# A helical minibinder against an Aspergillus ricin B lectin domain

A tyrosine in a helical stretch of the target, a ricin B lectin domain-containing protein from Aspergillus, is the landmark of this site. Leucine, tyrosine and methionine side chains from a 69-residue minibinder gather around its ring.

Target sequence: MLVSTTERDKCLTPTHTSNSDETTSYTSIGMQELTSDAKTLPFKDMTFIIREPRTKRVICLKEGSPMMVHLDIFHYQYNVASHWHCVENEKMWLGFYNDVSGTYLGHDSKGQIRATATKHDAWEWFCPRQHPDGGHLLLIKNNDGFSPIKIGEKRNMELVVDSQRREGTTWEFIRIDT

Starting binder: MEQGKSNYELYLRIQKIAEEVFSKDPSKEEKIETAKKILRILTNSPLAKSRLARAMRRLYRPMLEELES

Predicted structure:
Amino acid sequence: MLVSTTERDKCLTPTHTSNSDETTSYTSIGMQELTSDAKTLPFKDMTFIIREPRTKRVICLKEGSPMMVHLDIFHYQYNVASHWHCVENEKMWLGFYNDVSGTYLGHDSKGQIRATATKHDAWEWFCPRQHPDGGHLLLIKNNDGFSPIKIGEKRNMELVVDSQRREGTTWEFIRIDT
Amino acid sequence: MEQGKSNYELYLRIQKIAEEVFSKDPSKEEKIETAKKILRILTNSPLAKSRLARAMRRLYRPMLEELES
């Protein structure tokens, strides 16, 4: 008998489950968002820090390239290179835009994560998926499906598509009031 | 093209100023003077009308207003 697995295909039907946290938005000003609930999801028209919870490093643009860096608490609010403005297209896929580059987070043909696209096209389509152990996988459209992104093994802490789908990095989203 | 580098250079200039002051437990007056300096740079820059400069002003102008209230 085949066992039904429900955990793989949720990304293909994107859902805005994070909109129920409006009370948290009212009480969260500045630094208080740094301790946000691990269940917080990104949603359109808000700006987020995207953080790996084990190391507390965040996705930041360095010379146009997305990389993992450590930020002091002051710089969560004021370092715009780490601010990802969330958008949503008509298909309900998310996107992440950065004002330093004027571009969307996405990938290239070799599975490297980069921020070079000026439009929110297929290589810039994202869907978060809750991870059973906390945090979220951040899935990016790749070929006919979605694959998690992960921290690469290079010393610069670059980001890559996890095309093997073995284990993506889990992420948390810290809302920044801009 | 040099436009991307100009954006990044403006960003780095602002971040260096902010890091040099705000990492060192500044006084209220030091915070005020630094926010004013940052806003002047953003307003006087050739990139003043860019989305980047507008975003940074949206962060620092409220800081200054709160400090001076």

That landmark is the target's Y78, and the binder meets it and its neighbours with helices 1 and 3. All structures and binding changes described here are computational predictions, not experimental observations. Each trial makes one mutation in the baseline, the best design so far.

## Helix 3 and the target's Y78

Trial 1 makes M63->S in helix 3, and predicted affinity is much lower. Methionine lies against the target's F74 and Y78, whereas serine only grazes S28. The hydrogen bond from binder Q15 to target H75 also disappears. Serine is probably too short and polar to cover the aromatic rings.

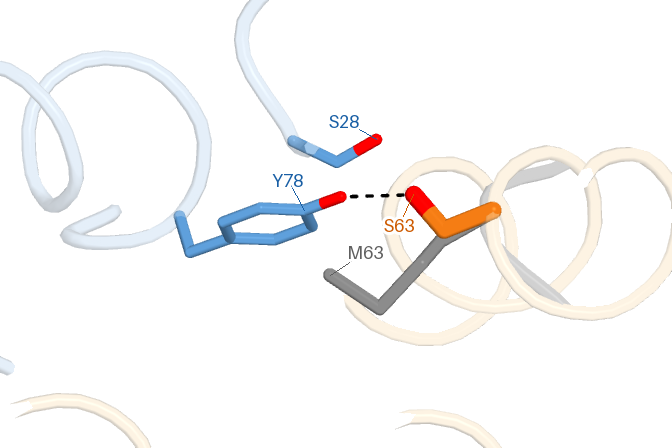
M63->S near target S28 and Y78, with the old binder laid onto the new pose, the old side chain gray, the new one orange and target residues blue. Here and below, any dashes link polar atoms that lie close in one sampled model; the text goes by what most predictions agree on, which may be fewer bonds.

At the same position, M63->K is predicted to be severely damaging. Lysine reaches the target's Y78 and even hydrogen-bonds to it, but loses F74. Length alone seems insufficient, which suggests that this spot prefers an uncharged, nonpolar side chain.

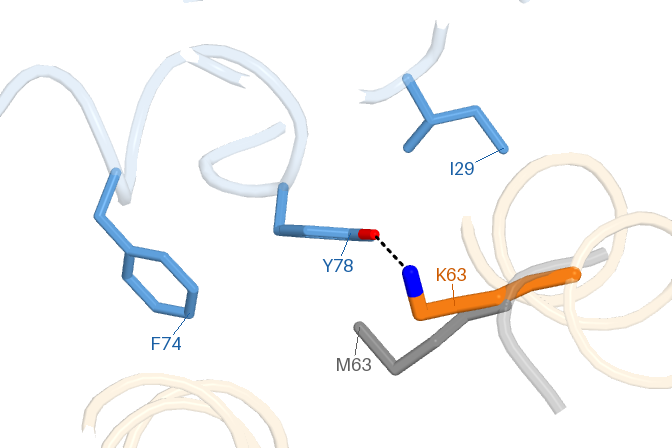
M63->K with target I29, F74 and Y78.

One turn back along helix 3, L59->N is predicted to be tolerated. Asparagine keeps leucine's contact with target Y78 and adds hydrogen bonds to the side chain and backbone of Q77. These may only repay the cost of taking an amide out of water. Leucine stays.

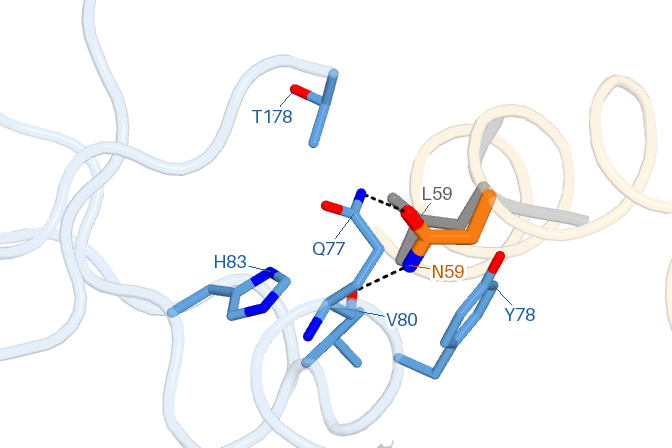
L59->N with target Q77, Y78 and V80.

## Both helices around the target's N79

With Y11->P in helix 1, the design is far less likely to bind, by the model. Tyrosine hydrogen-bonds to the target's N79 and nestles against N79, V80, A81 and V100, while the proline variant has no reliable placement. Proline removes the aromatic ring and may also distort the helix.

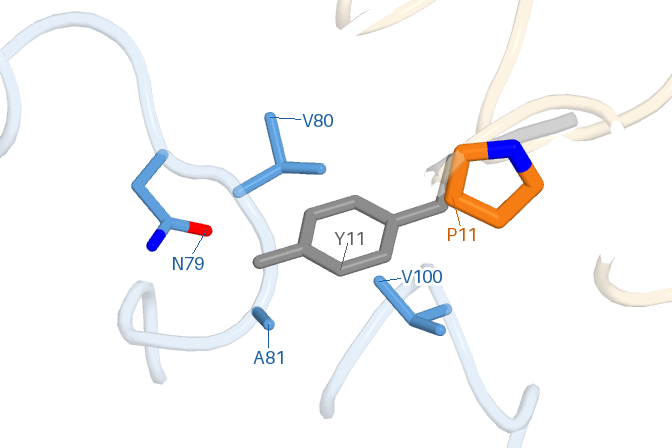
Y11->P, with the variant laid onto the earlier pose, beside target N79, V80, A81 and V100.

Trial 5, Y8->Q in helix 1, leaves predicted affinity about the same. Tyrosine rests on the target's E63 and hydrogen-bonds to its backbone, whereas glutamine merely brushes E63 and V100. The original contacts appear to contribute little, although the baseline keeps Y8.

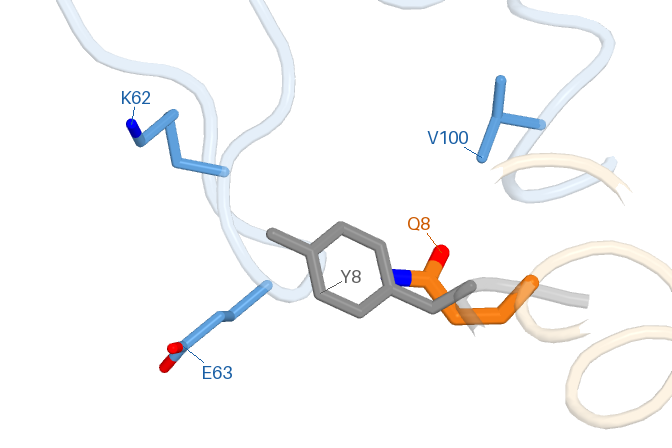
Y8->Q with target K62, E63 and V100.

Back on helix 3, L59->Y makes the modelled interaction much weaker. Leucine sits against target Y78, but with tyrosine the model cannot settle on a bound arrangement. Since the similarly sized asparagine can replace leucine, bulk is a likelier problem than polarity.

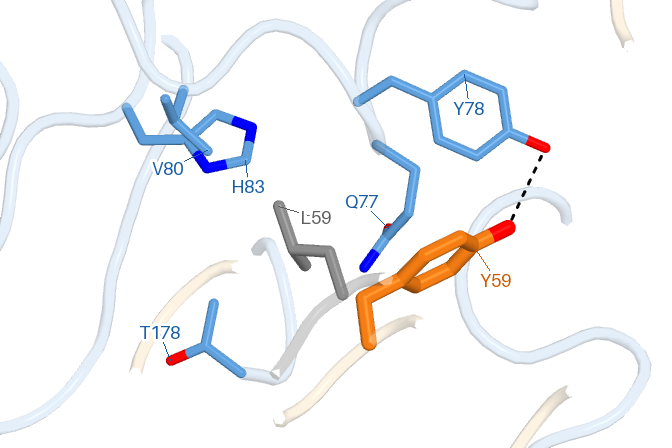
L59->Y with target Q77, Y78, V80, H83 and T178.

Trial 7 makes Q15->M in helix 1, and predicted affinity is higher. Methionine gives up glutamine's hydrogen bond to target H75, keeps the contact with N79 and adds one with Y78. Meanwhile, the binder's E19 gains a hydrogen bond to H75. The benefit could come from the added packing or from the rearranged bonding around H75. This design becomes the baseline.

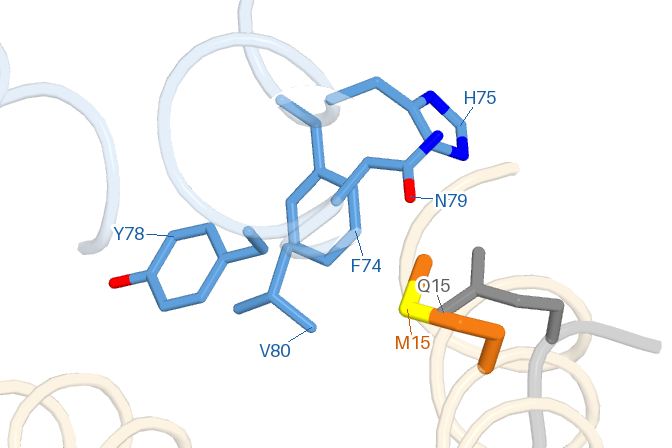
Q15->M with target F74, H75, Y78 and N79.

## The binder's loop and helix 2

P46->K, in a binder loop, is predicted to be tolerated. Neither residue makes lasting contact with the target, which may be why exchanging a rigid ring for a flexible, charged chain matters little. The mutation is not kept.

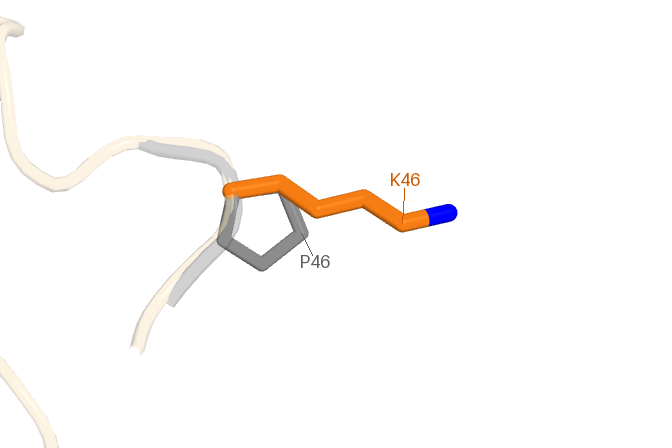
P46->K, with no target residue close enough to be drawn.

After K31->A in helix 2, the modelled interaction is essentially unchanged. Neither lysine nor alanine steadily engages the target, so this positive charge seems dispensable for recognition. The baseline retains K31.

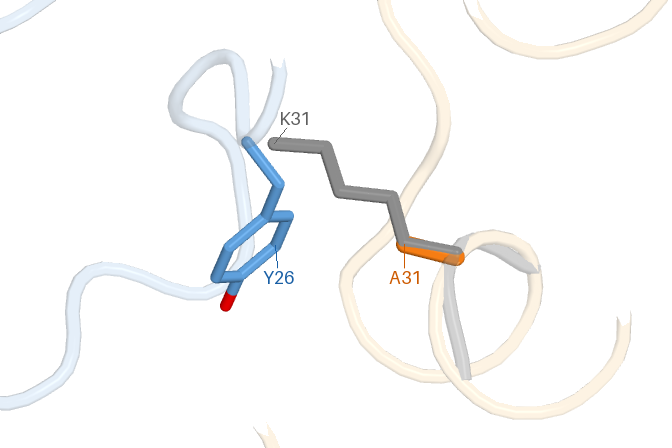
K31->A, with the old binder laid onto the new pose and target Y26 drawn.

## Helix 3 and the target's H83, H85 and Y97

Trial 10, A55->Y in helix 3, is predicted to be advantageous. Alanine only skims the target's D99. Tyrosine extends to V80, H83, H85 and T178 and forms a hydrogen bond with H83. A ring with a polar tip plausibly suits this mixed surface, which a methyl group cannot reach. Y55 joins M15 in the baseline.

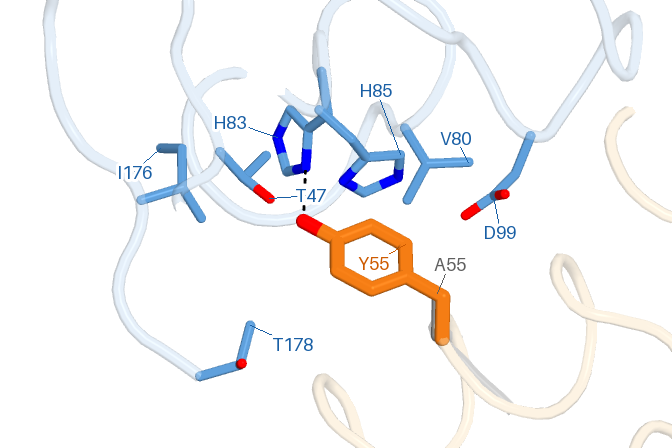
A55->Y with target V80, H83, H85, D99 and T178.

A turn earlier in the helix, R51->L leaves the design about as likely to bind, by the model. Leucine preserves arginine's contact with target Y97 but loses the salt bridge to D99. Competition from water may limit the value of that ion pair. Arginine is retained.

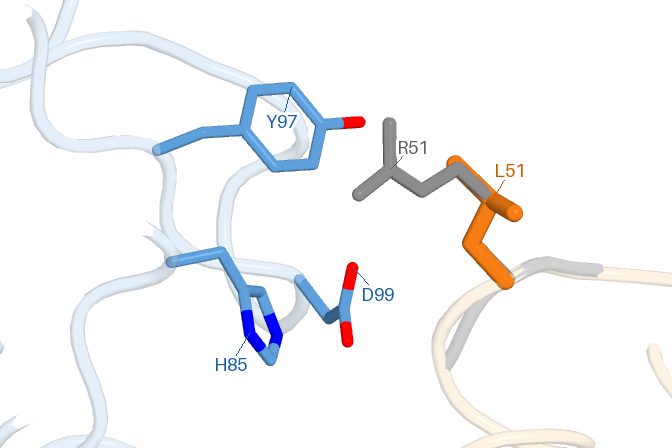
R51->L with target H85, Y97 and D99.

## Helix 1 and the target's E63 and H75

Y8->M produces no clear change in predicted affinity. In this baseline, tyrosine leans on target E63. Methionine meets V100 instead, and the binder's L59 gains a contact with target T178. Together with the glutamine result, this suggests a permissive position. Y8 remains.

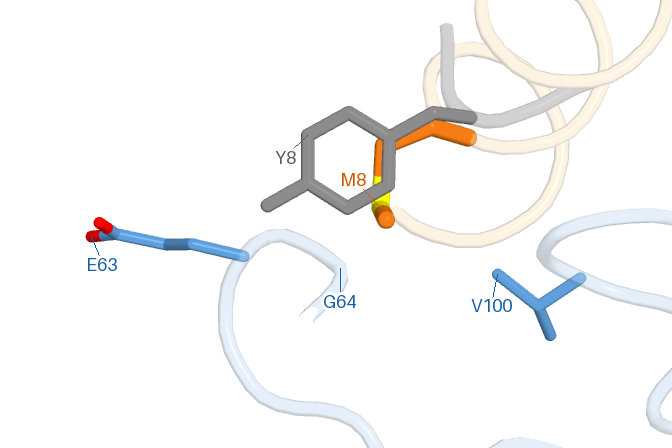
Y8->M with target E63, G64 and V100.

Trial 13, M15->D, is predicted to be tolerated. Methionine's packing against target Y78 and N79 gives way to a hydrogen bond with H75, so a nonpolar side chain is apparently not required. Glutamine also bonds to H75, and the contacts do not explain why aspartate matches methionine when glutamine does not. M15 is carried forward.

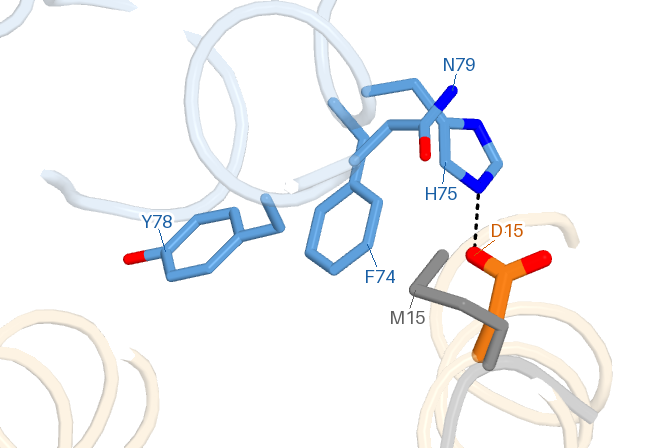
M15->D with target F74, H75, Y78 and N79.

With E19->Q, the modelled interaction holds steady. Glutamate both touches and hydrogen-bonds to target H75, and glutamine keeps just the bond. A polar partner seems sufficient, with or without a negative charge. The baseline keeps E19.

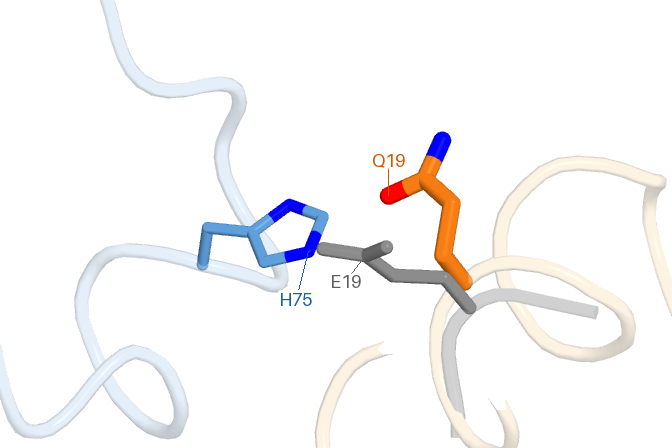
E19->Q with target H75.

## Around the target's V80 and V100

Trial 15 makes L52->Y in helix 3, and predicted affinity is lower. Both side chains lie against the target's D99 and V100. Elsewhere, binder R51 gains packing against D99, while binder M15 loses its contact with target Y78. The larger ring may nudge the helices out of their best fit.

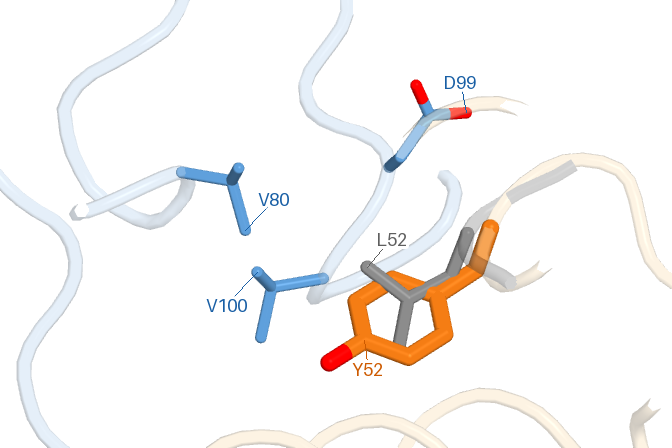
L52->Y with target V80, D99 and V100.

On helix 1, Y11->F leaves predicted affinity roughly level. Phenylalanine cannot make the hydrogen bond to target N79, yet it still fits against N79, V80, A81 and V100. The ring therefore seems to matter more than the hydroxyl. Tyrosine stays in place.

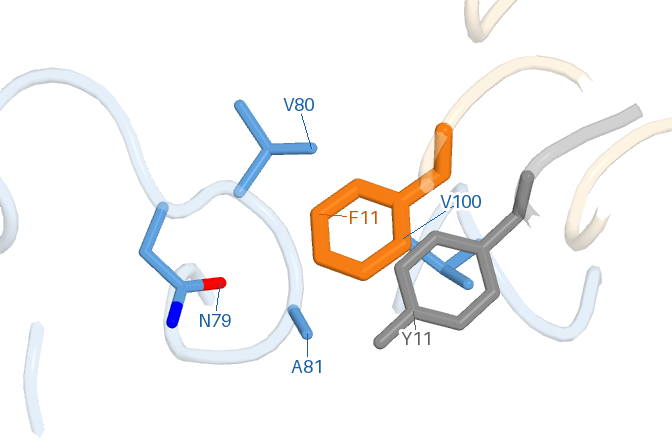
Y11->F with target N79, V80, A81 and V100.

With L52->R, the modelled interaction gets much weaker. Leucine's fit against target D99 and V100 is replaced by no dependable pose, even though D99 might seem a natural partner for arginine. Taken with the tyrosine result, this points to a confined space that suits a compact, nonpolar side chain.

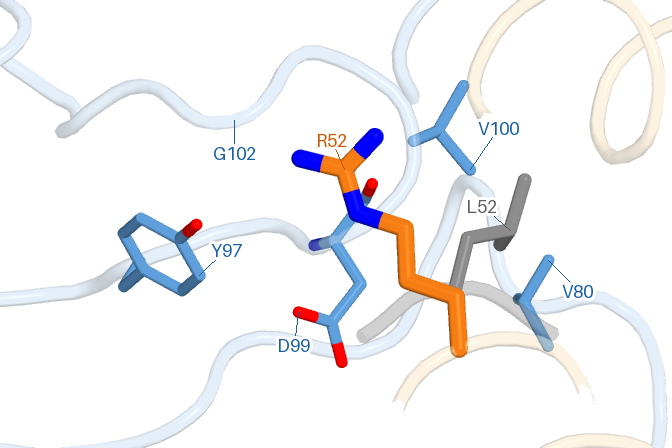
L52->R with target V80, Y97, D99 and V100.

Y55->H is predicted to be tolerated, although the binder shifts on the target. Histidine keeps the contacts with target V80 and H83 and the hydrogen bond to H83. It loses H85 and T178 but adds a hydrogen bond to D99. Either polar ring appears to serve, and the baseline keeps tyrosine.

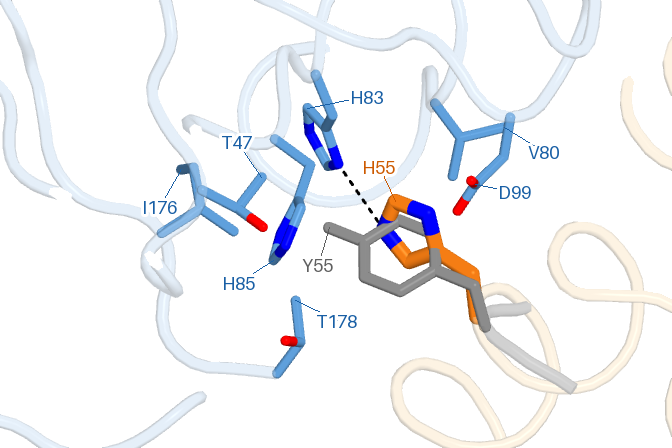
Y55->H with target V80, H83, H85, D99 and T178.

## The interface as a whole

The best design carries Q15->M + A55->Y. Its predicted affinity is much higher than that of the starting binder, and its interface is modelled with confidence.

Final binder: MEQGKSNYELYLRIMKIAEEVFSKDPSKEEKIETAKKILRILTNSPLAKSRLARYMRRLYRPMLEELES

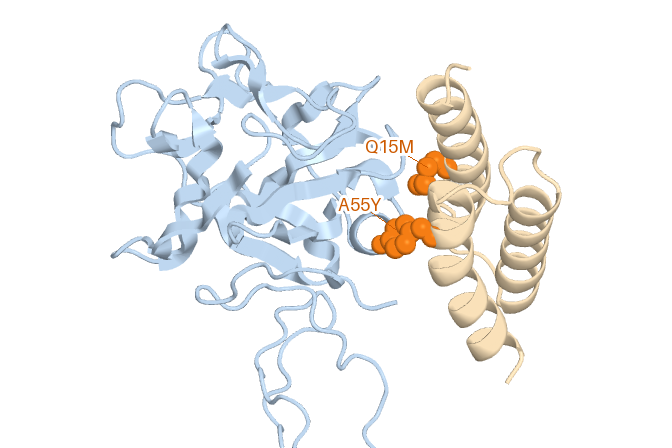
The final complex, with the target pale blue, the binder pale orange and the side chains from Q15->M + A55->Y as orange spheres.

The predictions favor a binder that covers the target's Y78, V80 and V100 with side chains of well-matched size. On the binder, that means an aromatic ring at 11, leucine at 52, a medium-sized leucine or asparagine at 59, and methionine at 63. Position 55 favors a polar ring, tyrosine or histidine, that reaches target V80 and bonds to H83. At binder position 15, methionine improves on glutamine, and aspartate does about as well as methionine.

Binder positions 8, 19, 31, 46 and 51 accept the replacements tried, and an extra hydrogen bond or salt bridge does not by itself raise predicted affinity. The choices to avoid, by the model, are proline at 11, tyrosine or especially arginine at 52, tyrosine at 59, and serine or lysine at 63.